Nanobody design against a TetR family regulator

The target is a TetR family transcriptional regulator C-terminal domain-containing protein from Bacteroidota.

Target sequence: MNQFKELLERSEQPIELIKNFFLGIADEGEKSHKKGCIVANTIVEMTFVDEDLEKEAAQILKDTEALYTNTIISEQRKGNLQSAISADVLGKHLITLWCGINSSRRIYPDRNILHQQIELQLQILQ

Starting nanobody, numbered sequentially: QVQLQESGGGLVQPGGSLRLSCAASGRILKYAFNSWFRQAPGKEREFVATAVSSSDITFYADSVQGRFTVSRDNAKNTVYLQMNSLKPEDTAVYYCAIGSGFFSVDDYDYWGQGTQVTVSS

Modelled complex:
């Protein structure tokens, strides 16, 4: 988290960095993919089973959402992002996409289809 | 799937320059982060610099900012690290890596074998 926050803060193109991160999910090897899957799956699997683990996973997603939302606010104010959709909605959309892609990749391993799906979903950040 | 091979290391005096190359073969990773890490004797592998395959985005560790330049030749599928104003502290095995773009070793799925850089008088 702190490393990704630092990347976004240091980048002159933080929207492109966010897009590159999501588009890269389709190309991830097993090691990187496991990290994303653990957080997404913990919320699904630990709901009604382990409240403390669910809260920890949810906090990670909320912190990441805030990072996306704040980045989008800044870029909208600079005119670097043309979308009229609020930063709050866009931030939540990116969290939903992240959770969905990491889960669906386990079911649909065709990397070309996954890459196209991610491209489609990211059009909202025009 | 992806194989990486570093080259260009060697012995150089302080203040000197070296250019490292990392040739990638196998599957082309369009949106990958192409990074250099280094490992000095007895230390953990640490981030040096990265170039994003799909854009002009680059990042540098504070210790090398202004002295090192990372670049990519997409036609050759090769990443370069130009190292100027070298210091004894830069002595390490330099590894190239391709992965998800964070500064951590754990974010990288593909690694080269390493090339030794030694800076000494």
């Amino acid at each position: 988290m702190n490393q990704f926050k630092e990347l976004l803060e240091r980048s002159e193109q933080p929207i492109e960095l966010i897009k590159n991160f999501f588009l890269g999910i389709a190309d991830e090897g097993e090691k990187s993919h496991k990290k994303g899957c653990i957080v997404a799956n913990t919320i699904v699997e630990m709901t009604f089973v382990d409240e403390d683990l669910e809260k920890e996973a949810a906090q990670i997603l909320k912190d990441t959402e805030a990072l996306y939302t704040n980045t989008i606010i800044s870029e909208q104010r600079k005119g670097n992002l043309q979308s009229a959709i609020s930063a709050d909605v866009l931030g939540k959309h990116l969290i939903t996409l992240w959770c969905g892609i990491n889960s669906s990749r386990r079911i649909y391993p065709d990397r070309n289809i996954l890459h196209q799906q991610i491209e489609l979903q990211l059009q909202i950040l025009q | 799937q992806v194989q990486l091979q570093e080259s260009g290391g060697g012995l150089v005096q302080p203040g000197g320059s070296l250019r490292l190359s990392c040739a990638a073969s196998g599957r082309i990773l369009k949106y990958a982060f192409n990074s250099w890490f280094r490992q000095a004797p007895g230390k953990e592998r640490e981030f040096v610099a990265t170039a994003v395959s799909s854009s002009d985005i680059t990042f540098y560790a504070d210790s090398v900012q202004g002295r090192f330049t990372v670049s990519r030749d997409n036609a050759k599928n090769t990443v370069y690290l130009q190292m100027n104003s070298l210091k004894p502290e830069d002595t390490a095995v330099y590894y190239c890596a391709i992965g998800s773009g964070f500064f951590s070793v754990d974010d990288y799925d593909y690694w080269g074998q390493g090339t030794q850089v030694t800076v000494s008088s």

All structures and binding effects described here are computed predictions, not experimental measurements.

Round 1 swaps Gly101Leu/Phe102Trp/Tyr108Phe/Asp109Tyr in the binder's CDR3. The variant is predicted to associate with the target less readily than the starting design, which remains the incumbent, or best design so far. Binder Phe102 normally rests on target Phe4, Leu7 and Phe21, while Asp109 hydrogen-bonds to the target's Gly29 to Ser32 loop and helix junction. Larger rings may fit neither site, but the variant has no reliable pose to check.

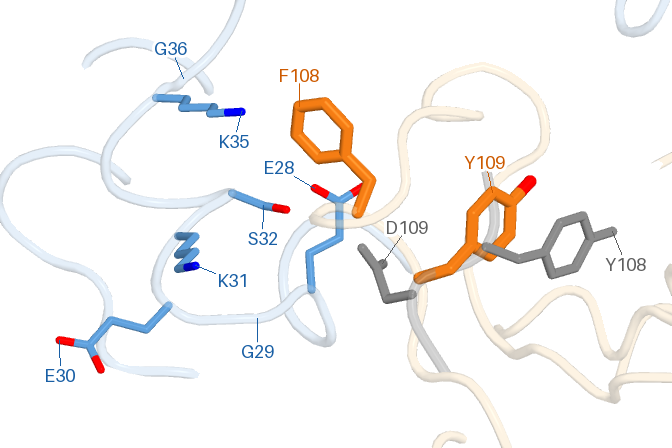
Asp109Tyr and Tyr108Phe near target Gly29, Lys31 and Ser32, with old side chains gray, new ones orange and target residues blue. Here and below, any dashes link polar atoms that lie close in one sampled model; some don't hold up in repeat predictions, and the text doesn't count them.

Round 2 makes Leu29Arg/Ser54Leu. All told, the variant is predicted to bind more weakly and is dropped. In the incumbent, CDR1 Leu29 lies against target Asp27, and CDR2 Ser54 hydrogen-bonds to target Asn20. Arginine could in principle pair with the aspartate, while leucine cannot keep serine's bond, but no dependable pose shows what either does.

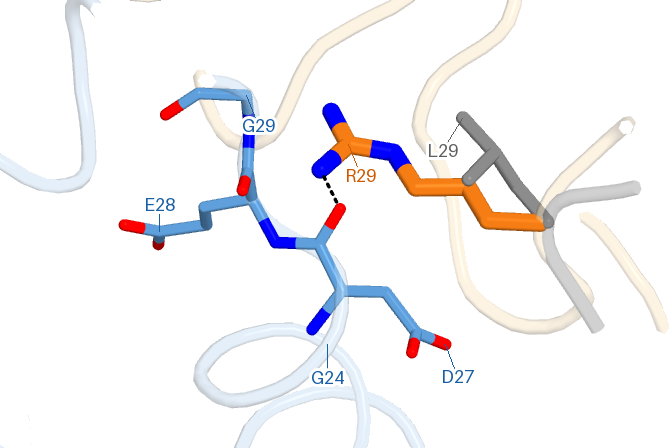
Leu29Arg near target Asp27 and Glu28.

Round 3 brings Leu29Phe/Tyr31Phe/Phe33Leu/Ser100Val. Once these are made, the binder is expected to grip more loosely, so the incumbent stands. Binder Tyr31, in CDR1, packs against target Leu23 and His115 and hydrogen-bonds to Glu119, and binder Phe33 covers target Leu17. The swaps remove a hydroxyl from the first and shrink the second. Either could matter, though the variant's placement is too uncertain to say.

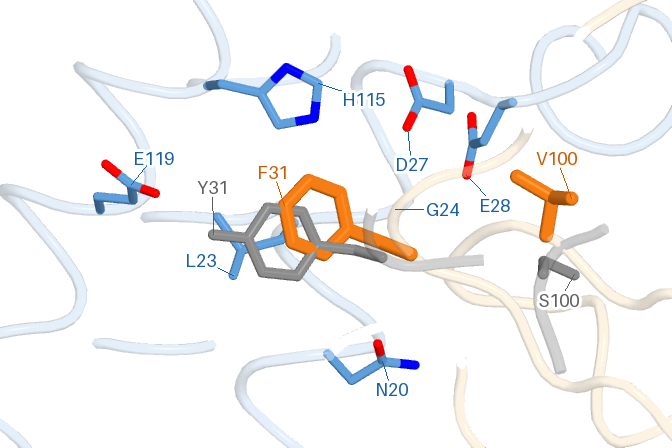
Tyr31Phe and Ser100Val near target Leu23, Glu28, His115 and Glu119.

Round 4 tries Tyr31Phe/Val105Arg. The thing to know about this pair is that it weakens the modelled interaction, and it is not kept. No trustworthy pose emerges. Losing the tyrosine's bond to target Glu119 is again a suspect, but CDR3 Val105 sits near target Lys31, where an arginine could be repelled.

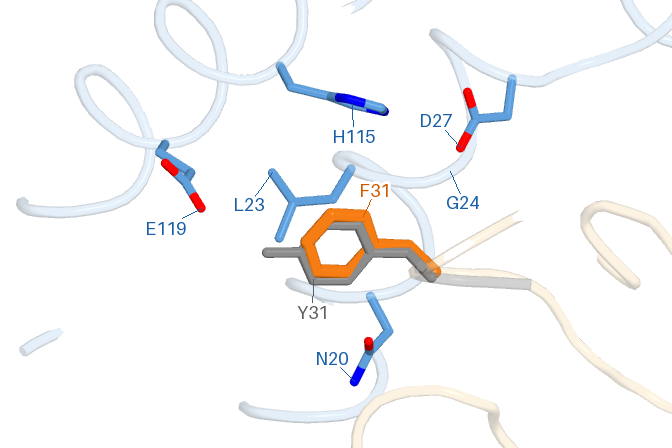
Tyr31Phe near target Leu23, His115 and Glu119.

Round 5 makes Arg27Gln/Ser100Asn. This variant is predicted to associate more readily and becomes the incumbent. CDR1 Arg27 had a salt bridge with target Asp27 but also pressed its positive charge against target Arg111. Neutral glutamine gives up the bridge and hydrogen-bonds to Arg111 instead. In CDR3, Ser100 only brushed the target, whereas asparagine's longer amide side chain packs against target Phe21, Gly24 and Glu28 and hydrogen-bonds to Glu28 and the Phe21 backbone. Both changes plausibly help, despite some lost backbone bonding at target Lys31 and Ser32.

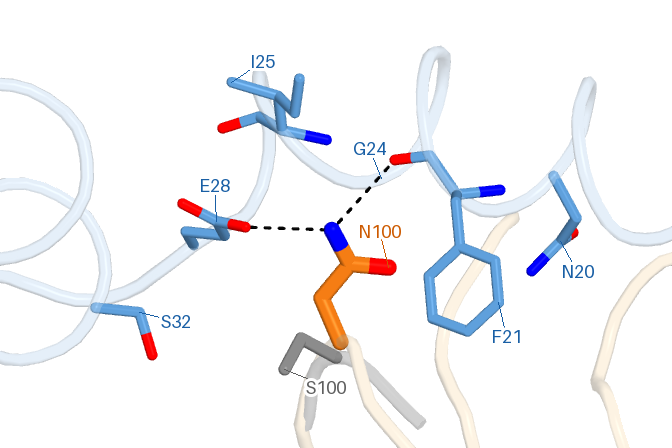
Ser100Asn near target Phe21, Gly24 and Glu28.

Round 6 tests Ser104Gln/Asp107Lys in CDR3. All told, predicted binding is much weaker, and the swaps are discarded. Binder Ser104 only grazes target Gln3, but Asp107 forms a salt bridge with target Lys35. Turning that attraction into repulsion is the likelier cause, although there is no credible pose to confirm it.

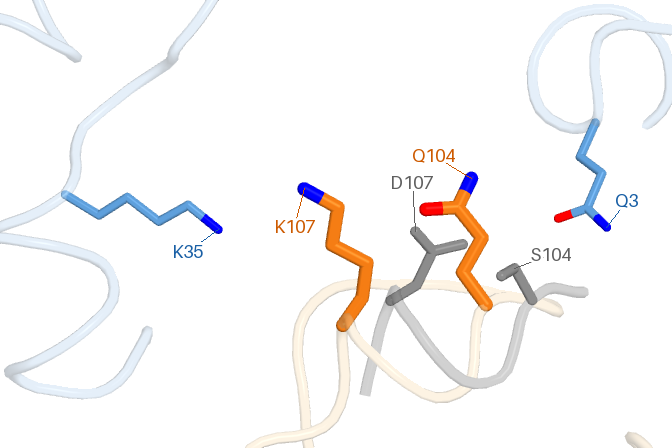
Asp107Lys and Ser104Gln near target Lys35 and Gln3.

Round 7 makes Leu29Asn/Asp56Ser. With these in place, the binder is expected to grip far more loosely, and the incumbent stays. The variant cannot be placed with confidence. Asparagine offers less nonpolar surface than binder Leu29 laid against target Asp27. CDR2 Asp56 has no lasting target contact, so any effect there may be indirect.

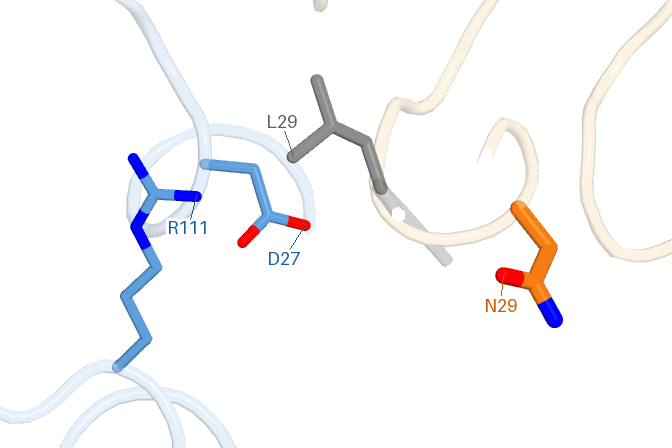
Leu29Asn near target Asp27 and Arg111, with the variant laid onto the earlier design's pose.

Round 8 introduces Lys30His/Gly101Tyr. The pair greatly weakens the predicted interaction and is set aside. Binder Lys30 hardly meets target Asp27 and Gly101 has no steady partner, so the old contacts do not explain this, and no reliable new pose appears. Glycine may allow a bend or close approach that a side chain obstructs.

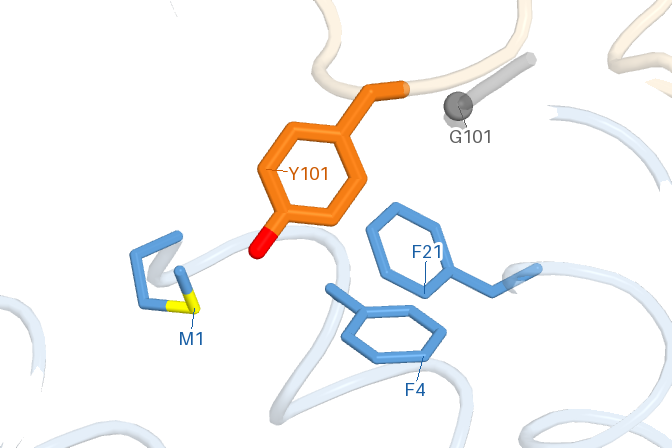
Gly101Tyr near target Met1, Phe4 and Phe21.

Round 9 changes CDR3 with Asn100Thr/Ser104Val/Asp106Gly/Asp109His. The variant is predicted to associate far less readily and is dropped. It removes both the amide that bonds to target Phe21 and Glu28 and the carboxylate that bonds around target Gly29 and Ser32. Threonine and histidine may not reproduce that geometry, but without a dependable pose the cause stays open.

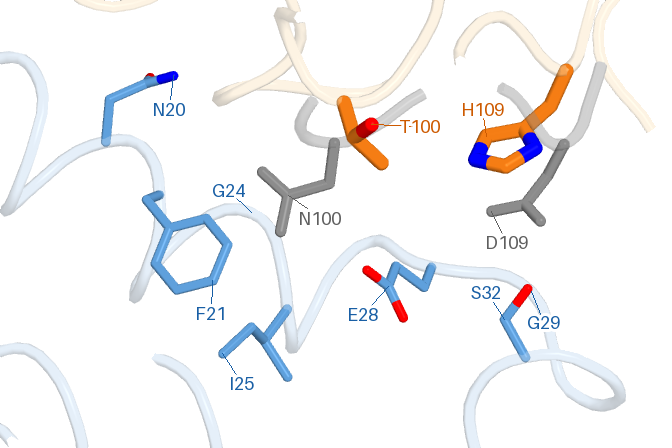
Asn100Thr and Asp109His near target Phe21, Glu28, Gly29 and Ser32.

Round 10 makes Ile57Val/Asn100Phe. All told, the variant is modelled as binding much more weakly, leaving the incumbent in place. Valine shortens a CDR2 side chain that packs against target Glu16 and Leu17. Phenylalanine cannot supply asparagine's side-chain hydrogen bonds and may crowd target Gly24. The pose is too uncertain to separate these possibilities.

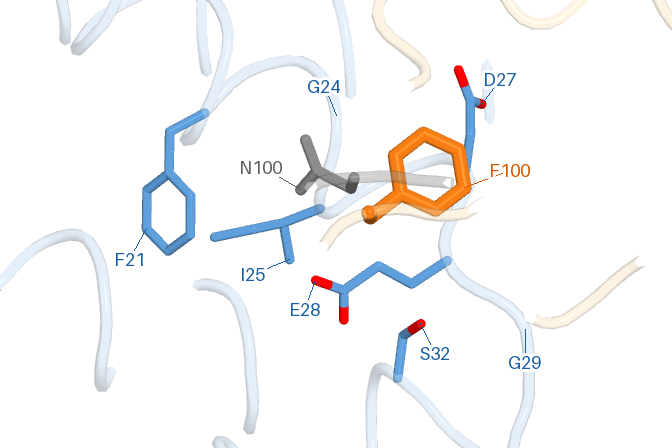
Asn100Phe near target Phe21, Gly24 and Glu28.

Round 11 tries Gly101Asp/Tyr108Pro. Once these are made, the predicted grip is far looser, and neither is kept. Binder Tyr108 hydrogen-bonds to target Lys31 through its backbone, which proline would constrain and deprive of its amide hydrogen. Together with the loss of glycine, this may distort CDR3, and no convincing pose results.

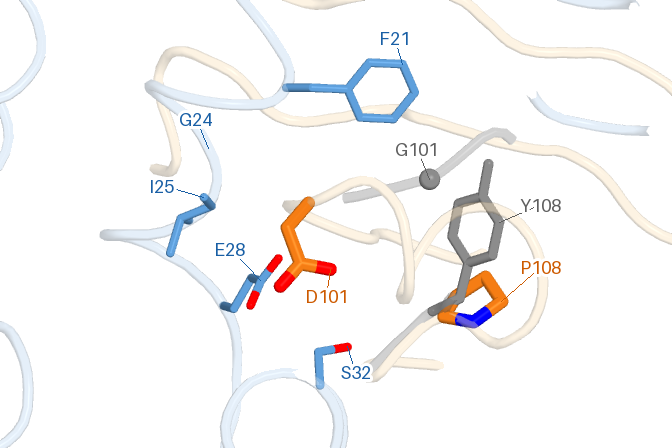
Gly101Asp and Tyr108Pro near target Phe21, Glu28 and Ser32, with the variant laid onto the earlier design's pose.

Round 12 makes Asp56Trp/Gly101Ala. The thing to know about this pair is that it sharply weakens the computed interaction, so the incumbent holds. Neither original residue steadily touches the target, and the variant has no reliable pose, so contacts offer no explanation. Even a methyl group may be too much at binder position 101, though the bulky tryptophan could equally be responsible.

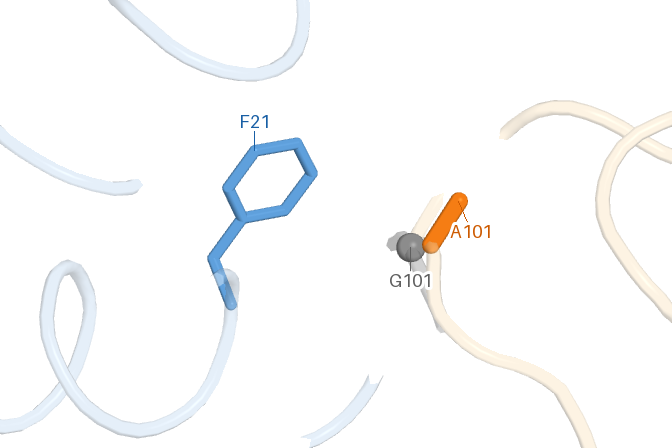
Gly101Ala near target Phe21.

Round 13 reworks CDR3 with Phe102Gly/Ser104Glu/Val105Pro/Tyr110Trp. The variant is predicted to associate more readily and takes over as incumbent. Glycine abandons the ring's packing on target Phe4, Leu7 and Phe21, while Glu104 and Pro105 only skim the target. The larger Trp110 now rests on target Gly29. Binder Asp106 takes over the salt bridge with target Lys35 from Asp107 and gains a backbone hydrogen bond to target Lys31. Glycine and proline may let the loop settle better, but no single swap can be credited.

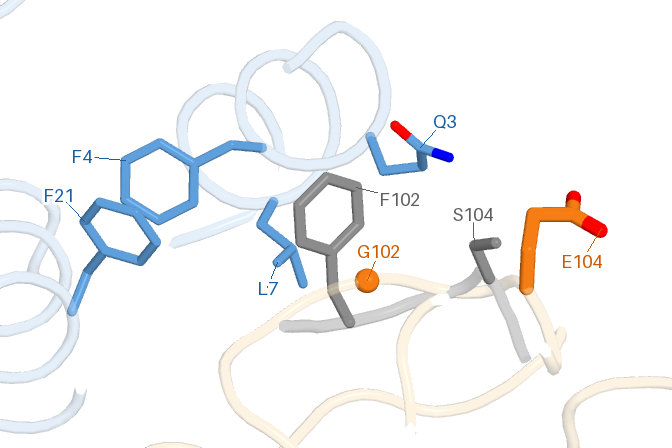
Phe102Gly and Ser104Glu near target Gln3, Phe4, Leu7 and Phe21.

Round 14 makes Gln27Arg/Asn100Ser/Gly102Phe/Phe103Ile. All told, predicted binding is much weaker, and the incumbent stays. Binder Phe102 regains its hydrophobic contacts, but Arg27 again crowds target Arg111, and binder Ile28 loses its backbone bond to that residue. Ser100 holds target Glu28 while letting go of Phe21 and Gly24. Ile103 touches target Gln3 where phenylalanine covered Glu6, Leu7 and Arg10. The restored packing apparently cannot offset the rest.

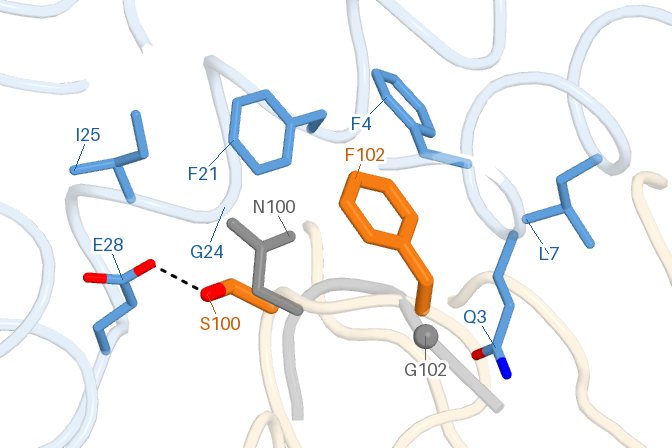
Asn100Ser and Gly102Phe near target Phe4, Leu7, Phe21 and Glu28.

Round 15 tests Gln27Glu/Tyr31Leu/Phe33Glu/Tyr108Phe. With these made, the binder is expected to grip far more loosely, and they are discarded. Leucine lacks the ring and hydroxyl that binder Tyr31 presents to target Leu23, His115 and Glu119. Glu33 puts a charge where a ring covered target Leu17. Both look costly, though no trustworthy pose is available.

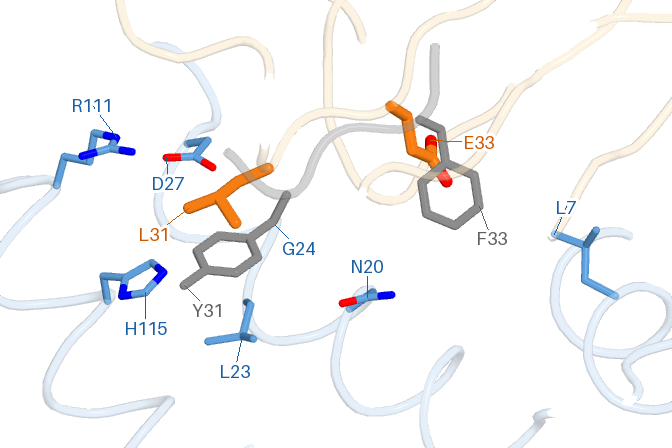
Tyr31Leu and Phe33Glu near target Leu7, Leu23 and His115.

Round 16 makes Ser54Lys/Phe103Leu. The pair strengthens the predicted interaction and gives a new incumbent. Binder Lys54 loses serine's bond to target Asn20 and only brushes Asn20 and Glu16, although the nearby acid may suit its charge. Leu103 keeps just the hydrophobic contact with target Leu7. Elsewhere, binder Phe33 now reaches target Leu7 and binder Lys30 packs against target His115, suggesting that the whole nanobody seats a little differently.

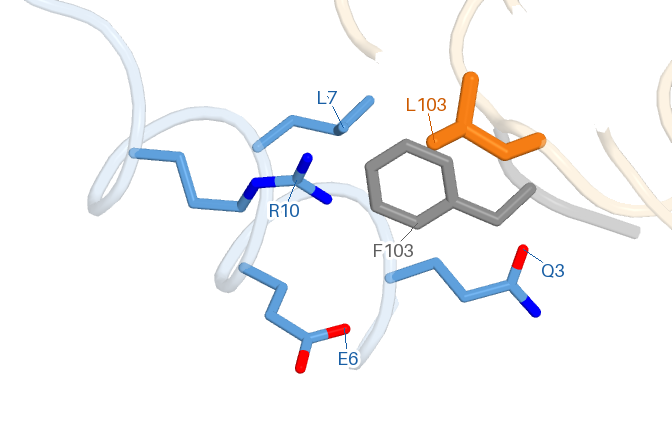
Phe103Leu near target Glu6, Leu7 and Arg10.

Round 17 tries Lys54Ser/Asn100Ser. The variant is predicted to associate far less readily and is not carried forward. Binder Ser54 recovers its bond to target Asn20, but Ser100 again keeps only target Glu28. The new Lys30 and Phe33 contacts disappear, as does the backbone bond from binder Asp106 to target Lys31. Since Ser54 served in earlier incumbents, losing Asn100 is the likelier cause.

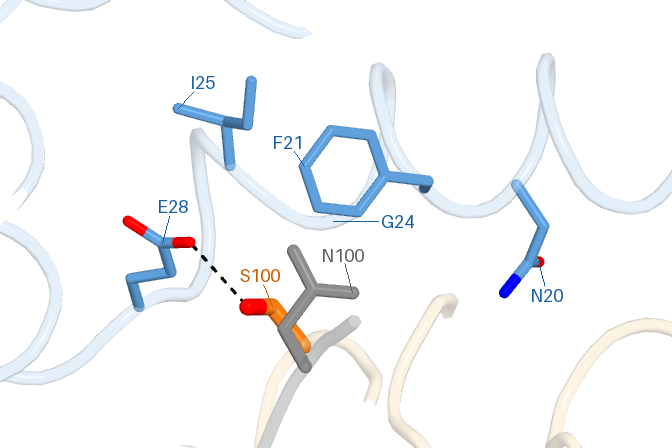
Asn100Ser near target Phe21, Gly24 and Glu28.

The best design overall comes from round 16 and carries Arg27Gln/Ser54Lys/Ser100Asn/Phe102Gly/Phe103Leu/Ser104Glu/Val105Pro/Tyr110Trp. It is predicted to bind far better than the start, with moderate confidence in the modelled interface.

Final sequence: QVQLQESGGGLVQPGGSLRLSCAASGQILKYAFNSWFRQAPGKEREFVATAVSKSDITFYADSVQGRFTVSRDNAKNTVYLQMNSLKPEDTAVYYCAIGNGGLEPDDYDWWGQGTQVTVSS

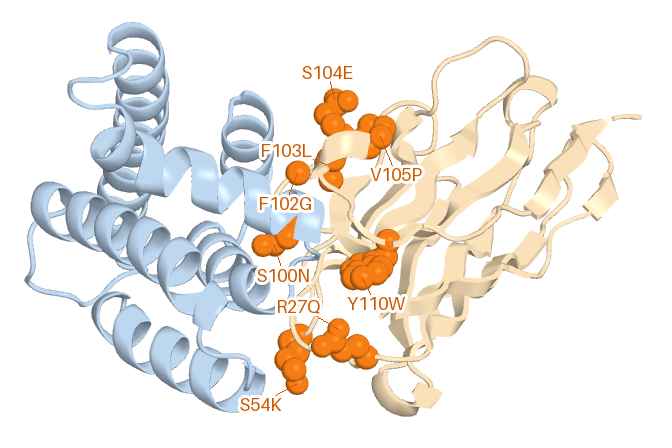
The final complex, with the target pale blue, the binder pale orange and side chains that differ from the start as orange spheres.

Against this target, the predictions favor hydrophobic side chains at binder positions 33, 57, 59 and 103, which together cover target Leu7 and Leu17. They favor binder Leu29 against target Asp27, and Tyr31 packing on target Leu23 and His115 while bonding to Glu119. The best-supported gain is asparagine at binder position 100, bridging target Glu28 and the Phe21 backbone. Farther along CDR3, acidic Asp106 suits target Lys31 and Lys35, Asp109 bonds to target Gly29 and Ser32, and Trp110 lies over that glycine.

The predictions argue against a positive charge at binder position 27 beside target Arg111, or at 105 and 107 near the target's lysines. They also discourage a charge at binder position 33, loss of the Tyr31 hydroxyl, and replacement of Asn100 or Gly101. A large ring at binder position 102 appears dispensable. Because every round combines swaps, these preferences are inferences from the pattern as a whole.